The target is a ferritin-like domain-containing protein from Cellvibrio.

Target sequence: MKTETNEHLVDWLRDAHAMENQMETLLKGQFERIEHYVELKAAIQAHLEATRSHQVSVRNSIERLGGDTSAIKDLGAKIMATGQNLVGTAMSDEVIKGAMTLYIFTHVAISSYSVLSSAADFYGDADVKHICEAALDDEIGMSKWLEKELPQLTQAFLTRTITSSDSASR

Starting nanobody, numbered sequentially along the chain: QVQLVESGGGLVQPGGSLRLSCVASGFTLSDSWTNWFRQAPGKEREFVAGVYGRRGTIYYADSVKGRFTVSRDDAKNTVYLQMNSLKPEDTGVYYCKRYDYRSGDSLWGQGTQVTVSS

The predicted pose of the binder on its target:
């Protein structure tokens, strides 16, 4: 059972790290499978690099606060199992389901870092505040891009199903 | 008026080098997500390299990693693509594309031709 110290900040940093591990797994899987949607593929690769940067920053903060990073595990595994049903299936609309899943995960990340940012303010931790703001910029930017891209991706997918079904799914 | 203008393309021998520039007018590239794409005749456009986020995270397609370098010069409002060890399969029209973080709007440049041929 946790104490009344800043253990919530450390625990929530661990949760964010586990979430970023799941984000990395999702992005890697999508990147490997996308063939014909070049802008989405580029965006996924870009966000993968941002995710790796977030993992480093969050890990460093956990360690600075005396937390153990070796135990970031079970939340990521549960999110991974759910994501495998959406990402690991060979569906005719895989690219659409993948983009929808990524959009959802950017909002999970936005909510996680918003909570952390507010907690950092409460505890006066400027370094955690800074890394949260940087991560929020990346996640909000990606979510805005996906919001505009989903309609256009849908039109591209449907067009490919009519003209070249072999290239439509991914 | 907003514009992206690519330059620096040309004819080069295999193993040679070129530096492409993508110059922005009417907006700031440091607040943008900028990618390089290329397209050979009869082929689909493919991603080459880019710079993501305000911190400028750089990433590459596997086919160019180790040979190409992206950089962003905020003072000149320019993104560069340094292409080394060029191969015939690098031939194509190279485009830059910018995405605005705040609005989600995007903008293509007009393209610059790169031809790698002996």
């Amino acid at each position: 059972m946790k104490t009344e110290t800043n253990e919530h900040l450390v625990d929530w940093l661990r949760d964010a790290h586990a979430m970023e591990n799941q984000m990395e797994t999702l992005l890697k899987g999508q990147f490997e499978r996308i063939e014909h949607y070049v802008e989405l593929k580029a965006a996924i690769q870009a966000h993968l690099e941002a995710t790796r940067s977030h993992q480093v920053s969050v890990r460093n903060s956990i360690e600075r606060l005396g937390g153990d990073t070796s135990a970031i595990k079970d939340l990521g595994a549960k999110i991974m199992a759910t994501g495998q049903n959406l990402v690991g299936t060979a569906m005719s609309d895989e690219v659409i389901k993948g983009a929808m899943t990524l959009y959802i995960f950017t909002h999970v990340a936005i909510s996680s870092y918003s909570v952390l940012s507010s907690a950092a303010d409460f505890y006066g931790d400027a370094d955690v505040k800074h890394i949260c703001e940087a991560a929020l910029d990346d996640e909000i930017g990606m979510s805005k891009w996906l919001e505009k891209e989903l309609p256009q991706l849908t039109q591209a997918f449907l067009t490919r199903t009519i003209t070249s079904s072999d290239s439509a799914s991914r | 008026q907003v514009q992206l203008v690519e330059s620096g393309g040309g004819l080069v021998q295999p193993g040679g080098s070129l530096r492409l520039s993508c110059v922005a007018s009417g907006f700031t590239l440091s607040d943008s997500w900028t990618n390089w794409f290329r397209q050979a005749p009869g082929k689909e456009r493919e991603f080459v390299a880019g710079v993501y986020g305000r911190r400028g995270t750089i990433y590459y397609a596997d086919s160019v990693k180790g040979r190409f370098t992206v950089s962003r010069d905020d003072a000149k409002n320019t993104v560069y693509l340094q292409m080394n060890s060029l191969k015939p399969e690098d031939t194509g029209v190279y485009y830059c594309k910018r995405y605005d973080y705040r609005s989600g709007d995007s903008l293509w440049g007009q393209g610059t031709q790169v031809t790698v041929s002996s």

Every structure and outcome described here comes from a structural model, so each is a prediction that no experiment has verified.

## Round 1: Y52R and R55S

Q: What happens when the binder's CDR2 takes Y52R and R55S?

A: The design comes out ahead in the prediction and becomes the incumbent. Y52 lay against target A46, A50 and D138 and hydrogen-bonded to H47. In a shifted pose, R52 keeps the H47 bond and forms a salt bridge with D138. S55 trades the old arginine's bridge to D138 for a hydrogen bond, while binder R54 gains a bridge to target E133. This acidic patch may prefer its positive partner at 52, though the two edits share the credit.

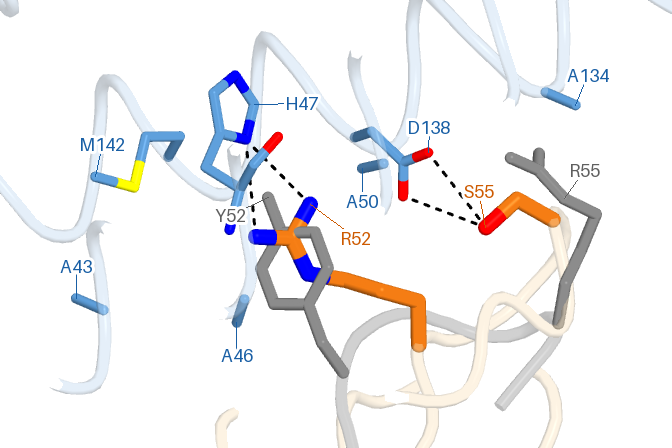
Y52R and R55S near target H47, A134 and D138, with old side chains gray, new ones orange and target residues blue. These views use one predicted model apiece and draw its polar contacts as dashes; the text goes by what most predictions agree on, which may be fewer bonds.

## Round 2: R54G and R102S

Q: Can the binder spare two arginines, through R54G in CDR2 and R102S in CDR3?

A: It ranks far lower, and the incumbent stays. R54 rested on target E133, A134 and D137 and paired its charge with E133, whereas glycine holds none of them. Position 102 only grazes target K144 before and after, so R54G is the likelier cause.

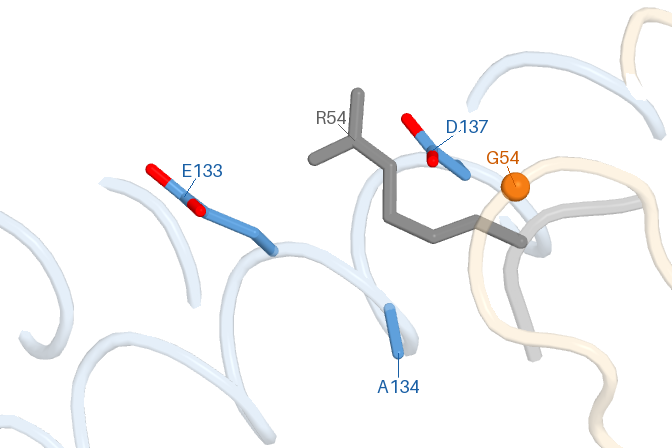
R54G beside target E133, A134 and D137.

## Round 3: Y99F and S106D

Q: How does CDR3 respond to Y99F and S106D?

A: The result is a better predicted binder, and both edits carry forward. F99 loses the tyrosine's hydrogen bonds to the backbone of target G141 and W145, but its ring lies against K144 and W145. D106 forms a salt bridge with target K148, where serine had no lasting partner. Either the nonpolar contact or the charge pair could account for the gain.

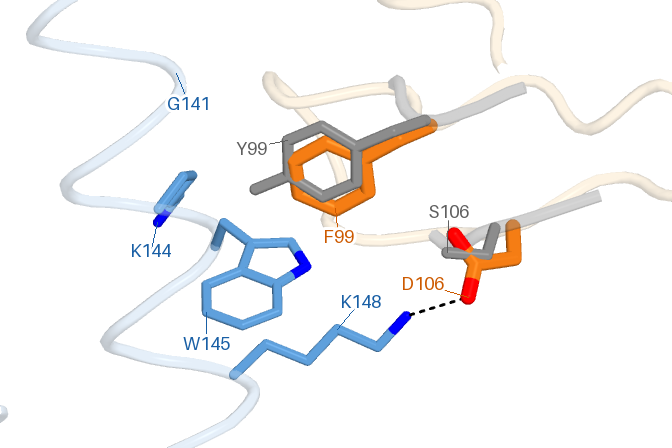
Y99F and S106D with target G141, K144, W145 and K148.

## Round 4: I58F and F99I

Q: What if CDR2 gains a ring through I58F while CDR3 loses one through F99I?

A: The design falls far behind the incumbent in the prediction. I99 still touches target W145 but no longer K144, and F58 loses the isoleucine's faint contact with E49. The binder shifts, breaking R52's hydrogen bond to target H47. A branched side chain may cover this surface less well than a flat ring.

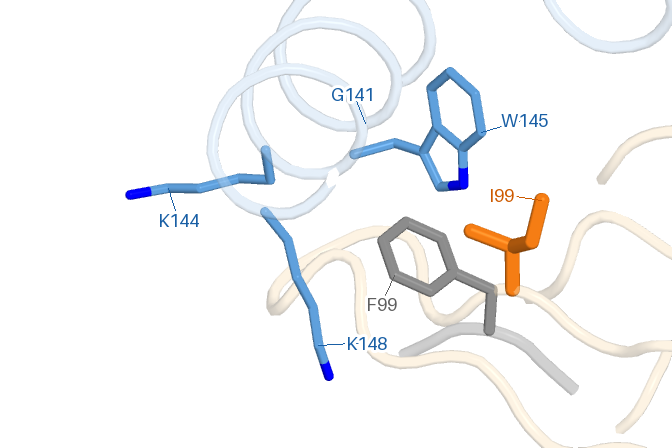
F99I near target K144 and W145.

## Round 5: S55R and Y101S

Q: How does restoring an arginine with S55R fare alongside Y101S in CDR3?

A: The pair is expected to hurt greatly. R55 bonds to target S53 and bridges to D138, but binder R52 loses its own D138 bridge and R54 loses hold of D137. The arginines may be competing for one acid. S101 only brushes the target, where tyrosine lay on G141 and hydrogen-bonded to D137.

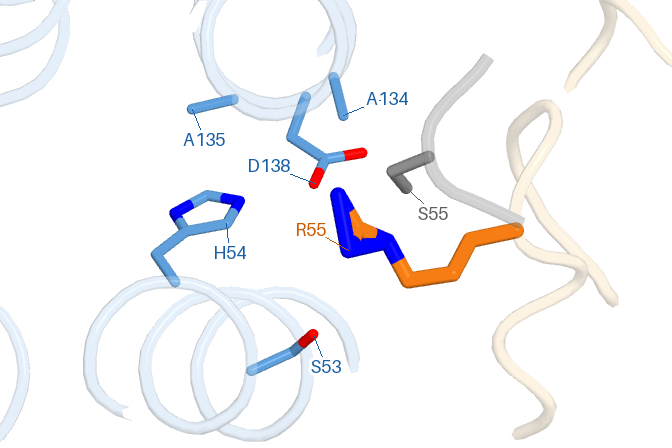
S55R near target S53, A134 and D138.

## Round 6: R52Y and T57V

Q: What comes of returning to tyrosine with R52Y, together with T57V in CDR2?

A: This is a much poorer predicted binder. Y52 touches only target A46, giving up the arginine's bonds to H47 and D138. The binder resettles, with V57 against target A46 and E49 rather than E49 and A50, and S55 also lets go of D138. Losing the charged anchor at 52 is a plausible cause.

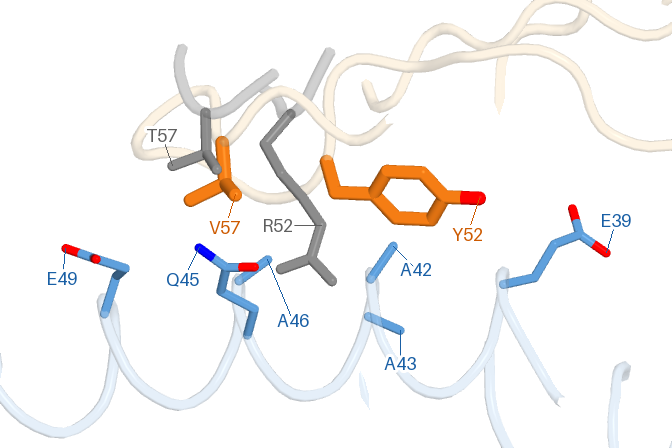
R52Y and T57V near target A42, A46 and E49, with the old binder laid onto the new pose.

## Round 7: S55R and R102K

Q: Does S55R behave differently when paired with R102K?

A: Again the design ranks far below the incumbent. In an altered pose, R55 touches target A134 but makes no bond to D138, and binder R54 again loses D137. K102 gives up only glancing contacts, which points toward the bulk at 55.

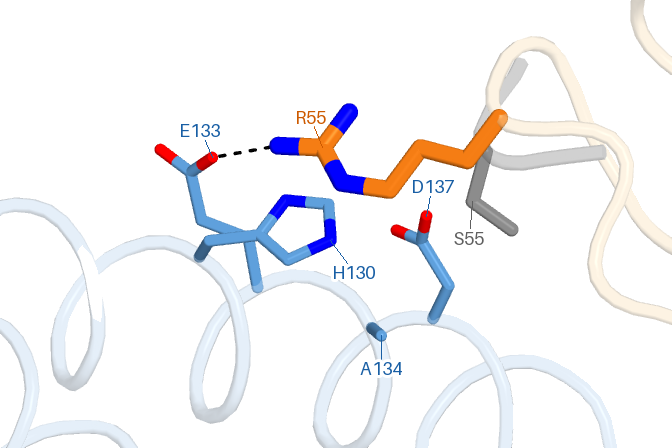
S55R near target E133, A134 and D137, with the old binder laid onto the new pose.

## Round 8: S55R and T57V

Q: What about combining S55R and T57V within CDR2?

A: The nanobody is expected to be a much weaker binder. As in round 5, R55 reaches target S53 and D138, while binder R52 loses its salt bridge and R54 loses D137. V57 sits on target A46 and E49, leaving A50. The new bridge seems to replace an existing one at a neighbor's expense.

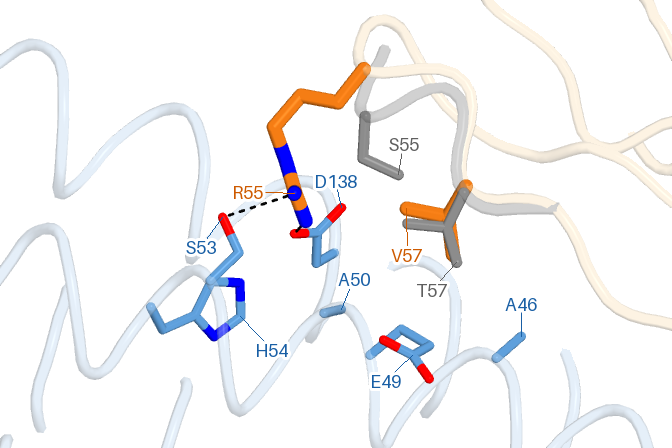
S55R and T57V with target A46, E49, S53 and D138.

## Round 9: S55R and Y101F

Q: And if S55R accompanies Y101F, which keeps the ring but removes its hydroxyl?

A: The prediction puts it far behind. The binder moves, and R55 bonds to target S53, H54 and D138. F101 lies on target G141 and K144 but cannot keep the hydrogen bond to D137. Binder R54 loses its backbone bond to D137, as in every S55R round, suggesting that R55's extra contacts disturb the loop.

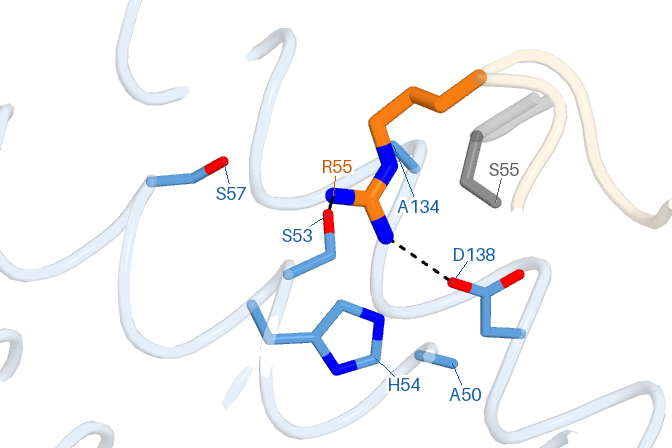
S55R among target S53, H54, A134 and D138.

## Round 10: S55N and T57H

Q: How do the neutral polar edits S55N and T57H fare in CDR2?

A: They rank lower, though by less than the S55R designs. N55 hydrogen-bonds to target D138 and the backbone of A134. H57 keeps A50, leaves E49 and also bonds to D138. Binder R52 meanwhile loses its salt bridge, so crowding D138 with donors may displace a more useful partner.

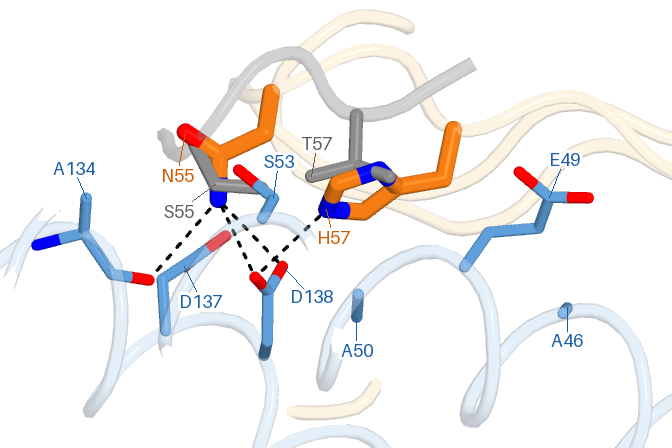
T57H and S55N near target A50, A134 and D138.

## Round 11: R54E and G104R

Q: What follows from reversing a CDR2 charge with R54E and adding one to CDR3 with G104R?

A: The combination is expected to hurt badly. E54 loses the arginine's contacts with target E133 and D137, as one might expect of an acid facing acids. R104 finds a salt bridge with target E147, but the glycine's backbone bond to K148 disappears.

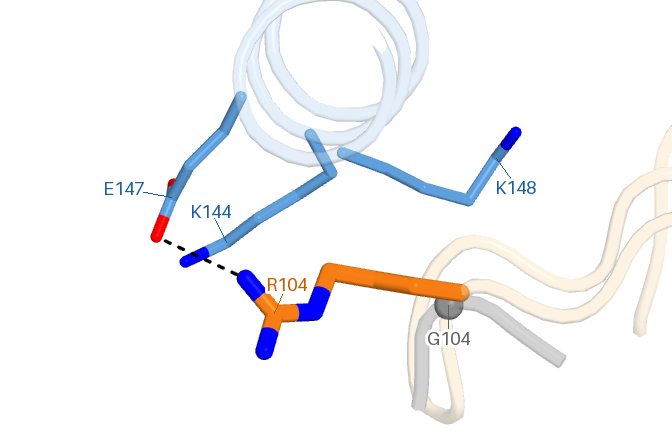
G104R near target K144, E147 and K148.

## Round 12: W33Q and R54K

Q: Can the binder take W33Q in CDR1 along with the charge-preserving R54K?

A: It becomes a far poorer predicted binder. W33 covered target G141, M142 and W145, and the smaller, polar glutamine makes no lasting contact. K54 keeps the backbone bond to target D137 but misses the E133 bridge. Both losses could matter.

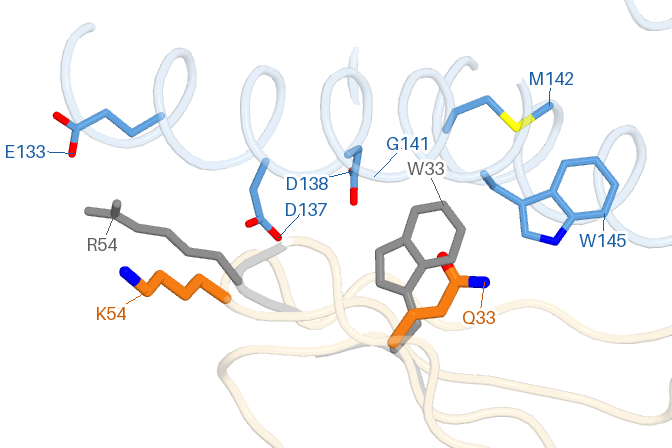
W33Q and R54K with target E133, D137, M142 and W145.

## Round 13: D31E and D106S

Q: What do D31E in CDR1 and the reversion D106S do?

A: The design ranks about level, so the incumbent stays. Neither acid at 31 engages the target, and S106 merely skims target K148 where aspartate formed a salt bridge. That bridge appears dispensable, hinting that Y99F mattered more in round 3.

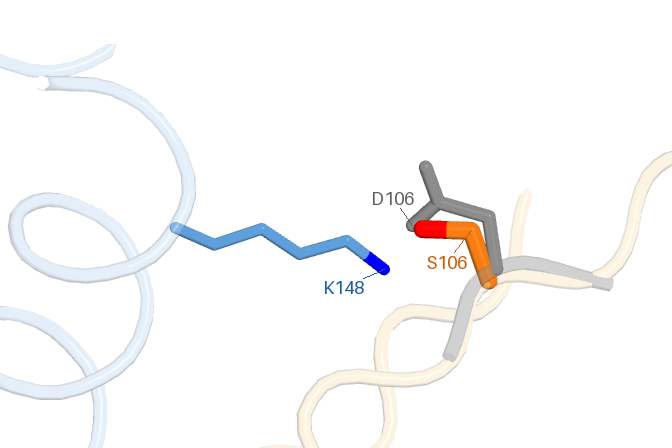
D106S beside target K148.

## Round 14: F99R and Y101F

Q: How does CDR3 handle F99R with Y101F?

A: It comes out far behind in the prediction. R99 scarcely reaches target W145 and leaves K144, whose positive charge may repel it. F101 touches target D137 without a hydrogen bond, and binder R54 loses its grip there too. As in round 4, removing the ring at 99 accompanies a large loss.

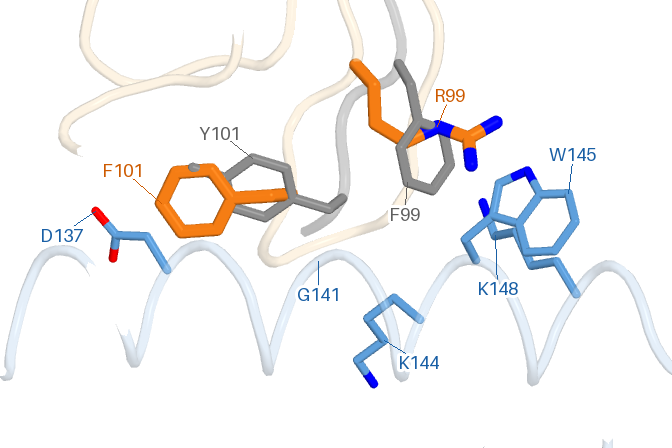
Y101F and F99R near target D137, K144 and W145.

## Round 15: T57V and Y101S

Q: What happens when T57V and Y101S are combined?

A: This design is expected to be a stronger binder and becomes the incumbent. V57 keeps threonine's contacts with target E49 and A50, now with a wholly nonpolar side chain. S101 preserves the hydrogen bond to D137 without a ring. Binder W33 leaves target W145 but gains D138 and a hydrogen bond to D137, and F99 adds G141, perhaps using the freed space. Both edits appeared in losing designs, which suggests that their partners, S55R or R52Y, drove those losses.

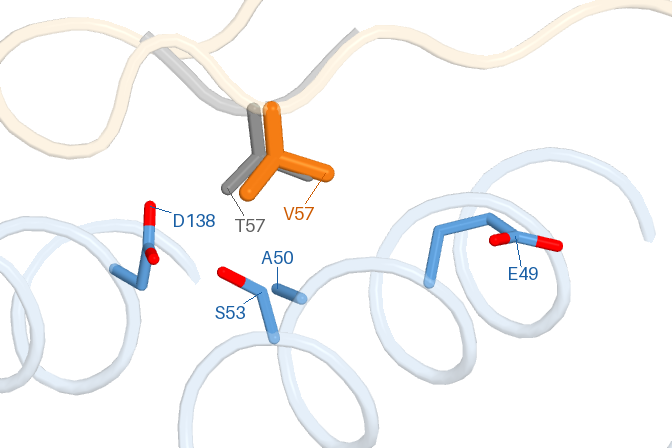
T57V near target E49 and A50.

## Round 16: S55A and S101R

Q: What is the effect of S55A together with S101R?

A: The design ranks far lower, and neither edit is kept. A55 loses the serine's contacts with target A134 and D138. R101 bridges to D137 and lies on G141, but the binder shifts and W33 loses both D137 and D138. The missing hydroxyl, the added bulk or both may outweigh the new bridge.

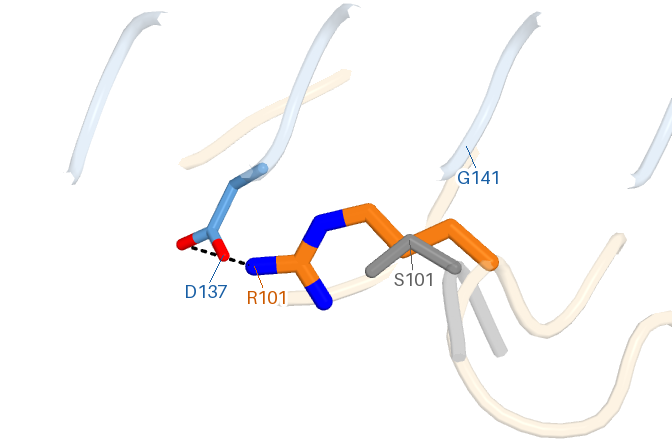
S101R beside target D137 and G141.

## The design and its target

The best design is that of round 15, carrying Y52R, R55S, T57V, Y99F, Y101S and S106D. It ranks far higher than the start, and its modelled interface is confident.

Final sequence: QVQLVESGGGLVQPGGSLRLSCVASGFTLSDSWTNWFRQAPGKEREFVAGVRGRSGVIYYADSVKGRFTVSRDDAKNTVYLQMNSLKPEDTGVYYCKRFDSRSGDDLWGQGTQVTVSS

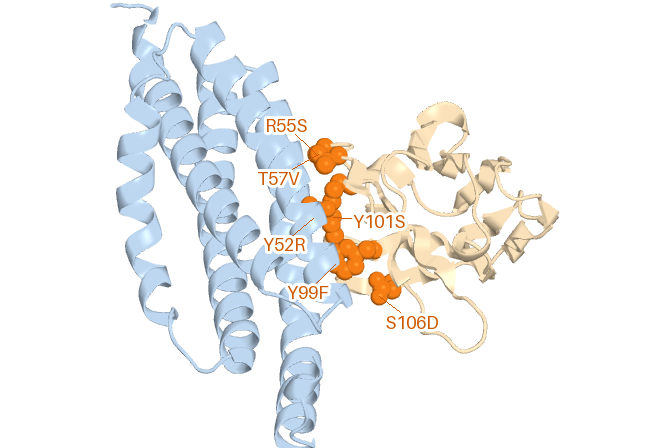
The final complex, with the target pale blue, the binder pale orange and side chains that differ from the start as orange spheres.

The predictions favor a binder that meets the target's acidic patch with precisely placed partners: arginine at 52 for H47 and D138, arginine at 54 for E133 and D137, and a small serine at 55 for A134 and D138. At binder position 101 they favor a hydroxyl that bonds to target D137, and serine suffices.

Beside that patch, they favor aromatic cover, with binder W33 over target G141 and M142, and F99 against K144 and W145. Valine at 57 suits target E49 and A50. Binder G104 and D106 both reach target K148, although the salt bridge from 106 seems optional.

Since edits came in pairs, individual roles remain inferences. Still, the predictions argue against replacing either CDR2 arginine, enlarging position 55 or removing its hydroxyl, and giving up the rings at 33 and 99. They also discourage adding a salt bridge where it disrupts the contacts that neighboring residues already make.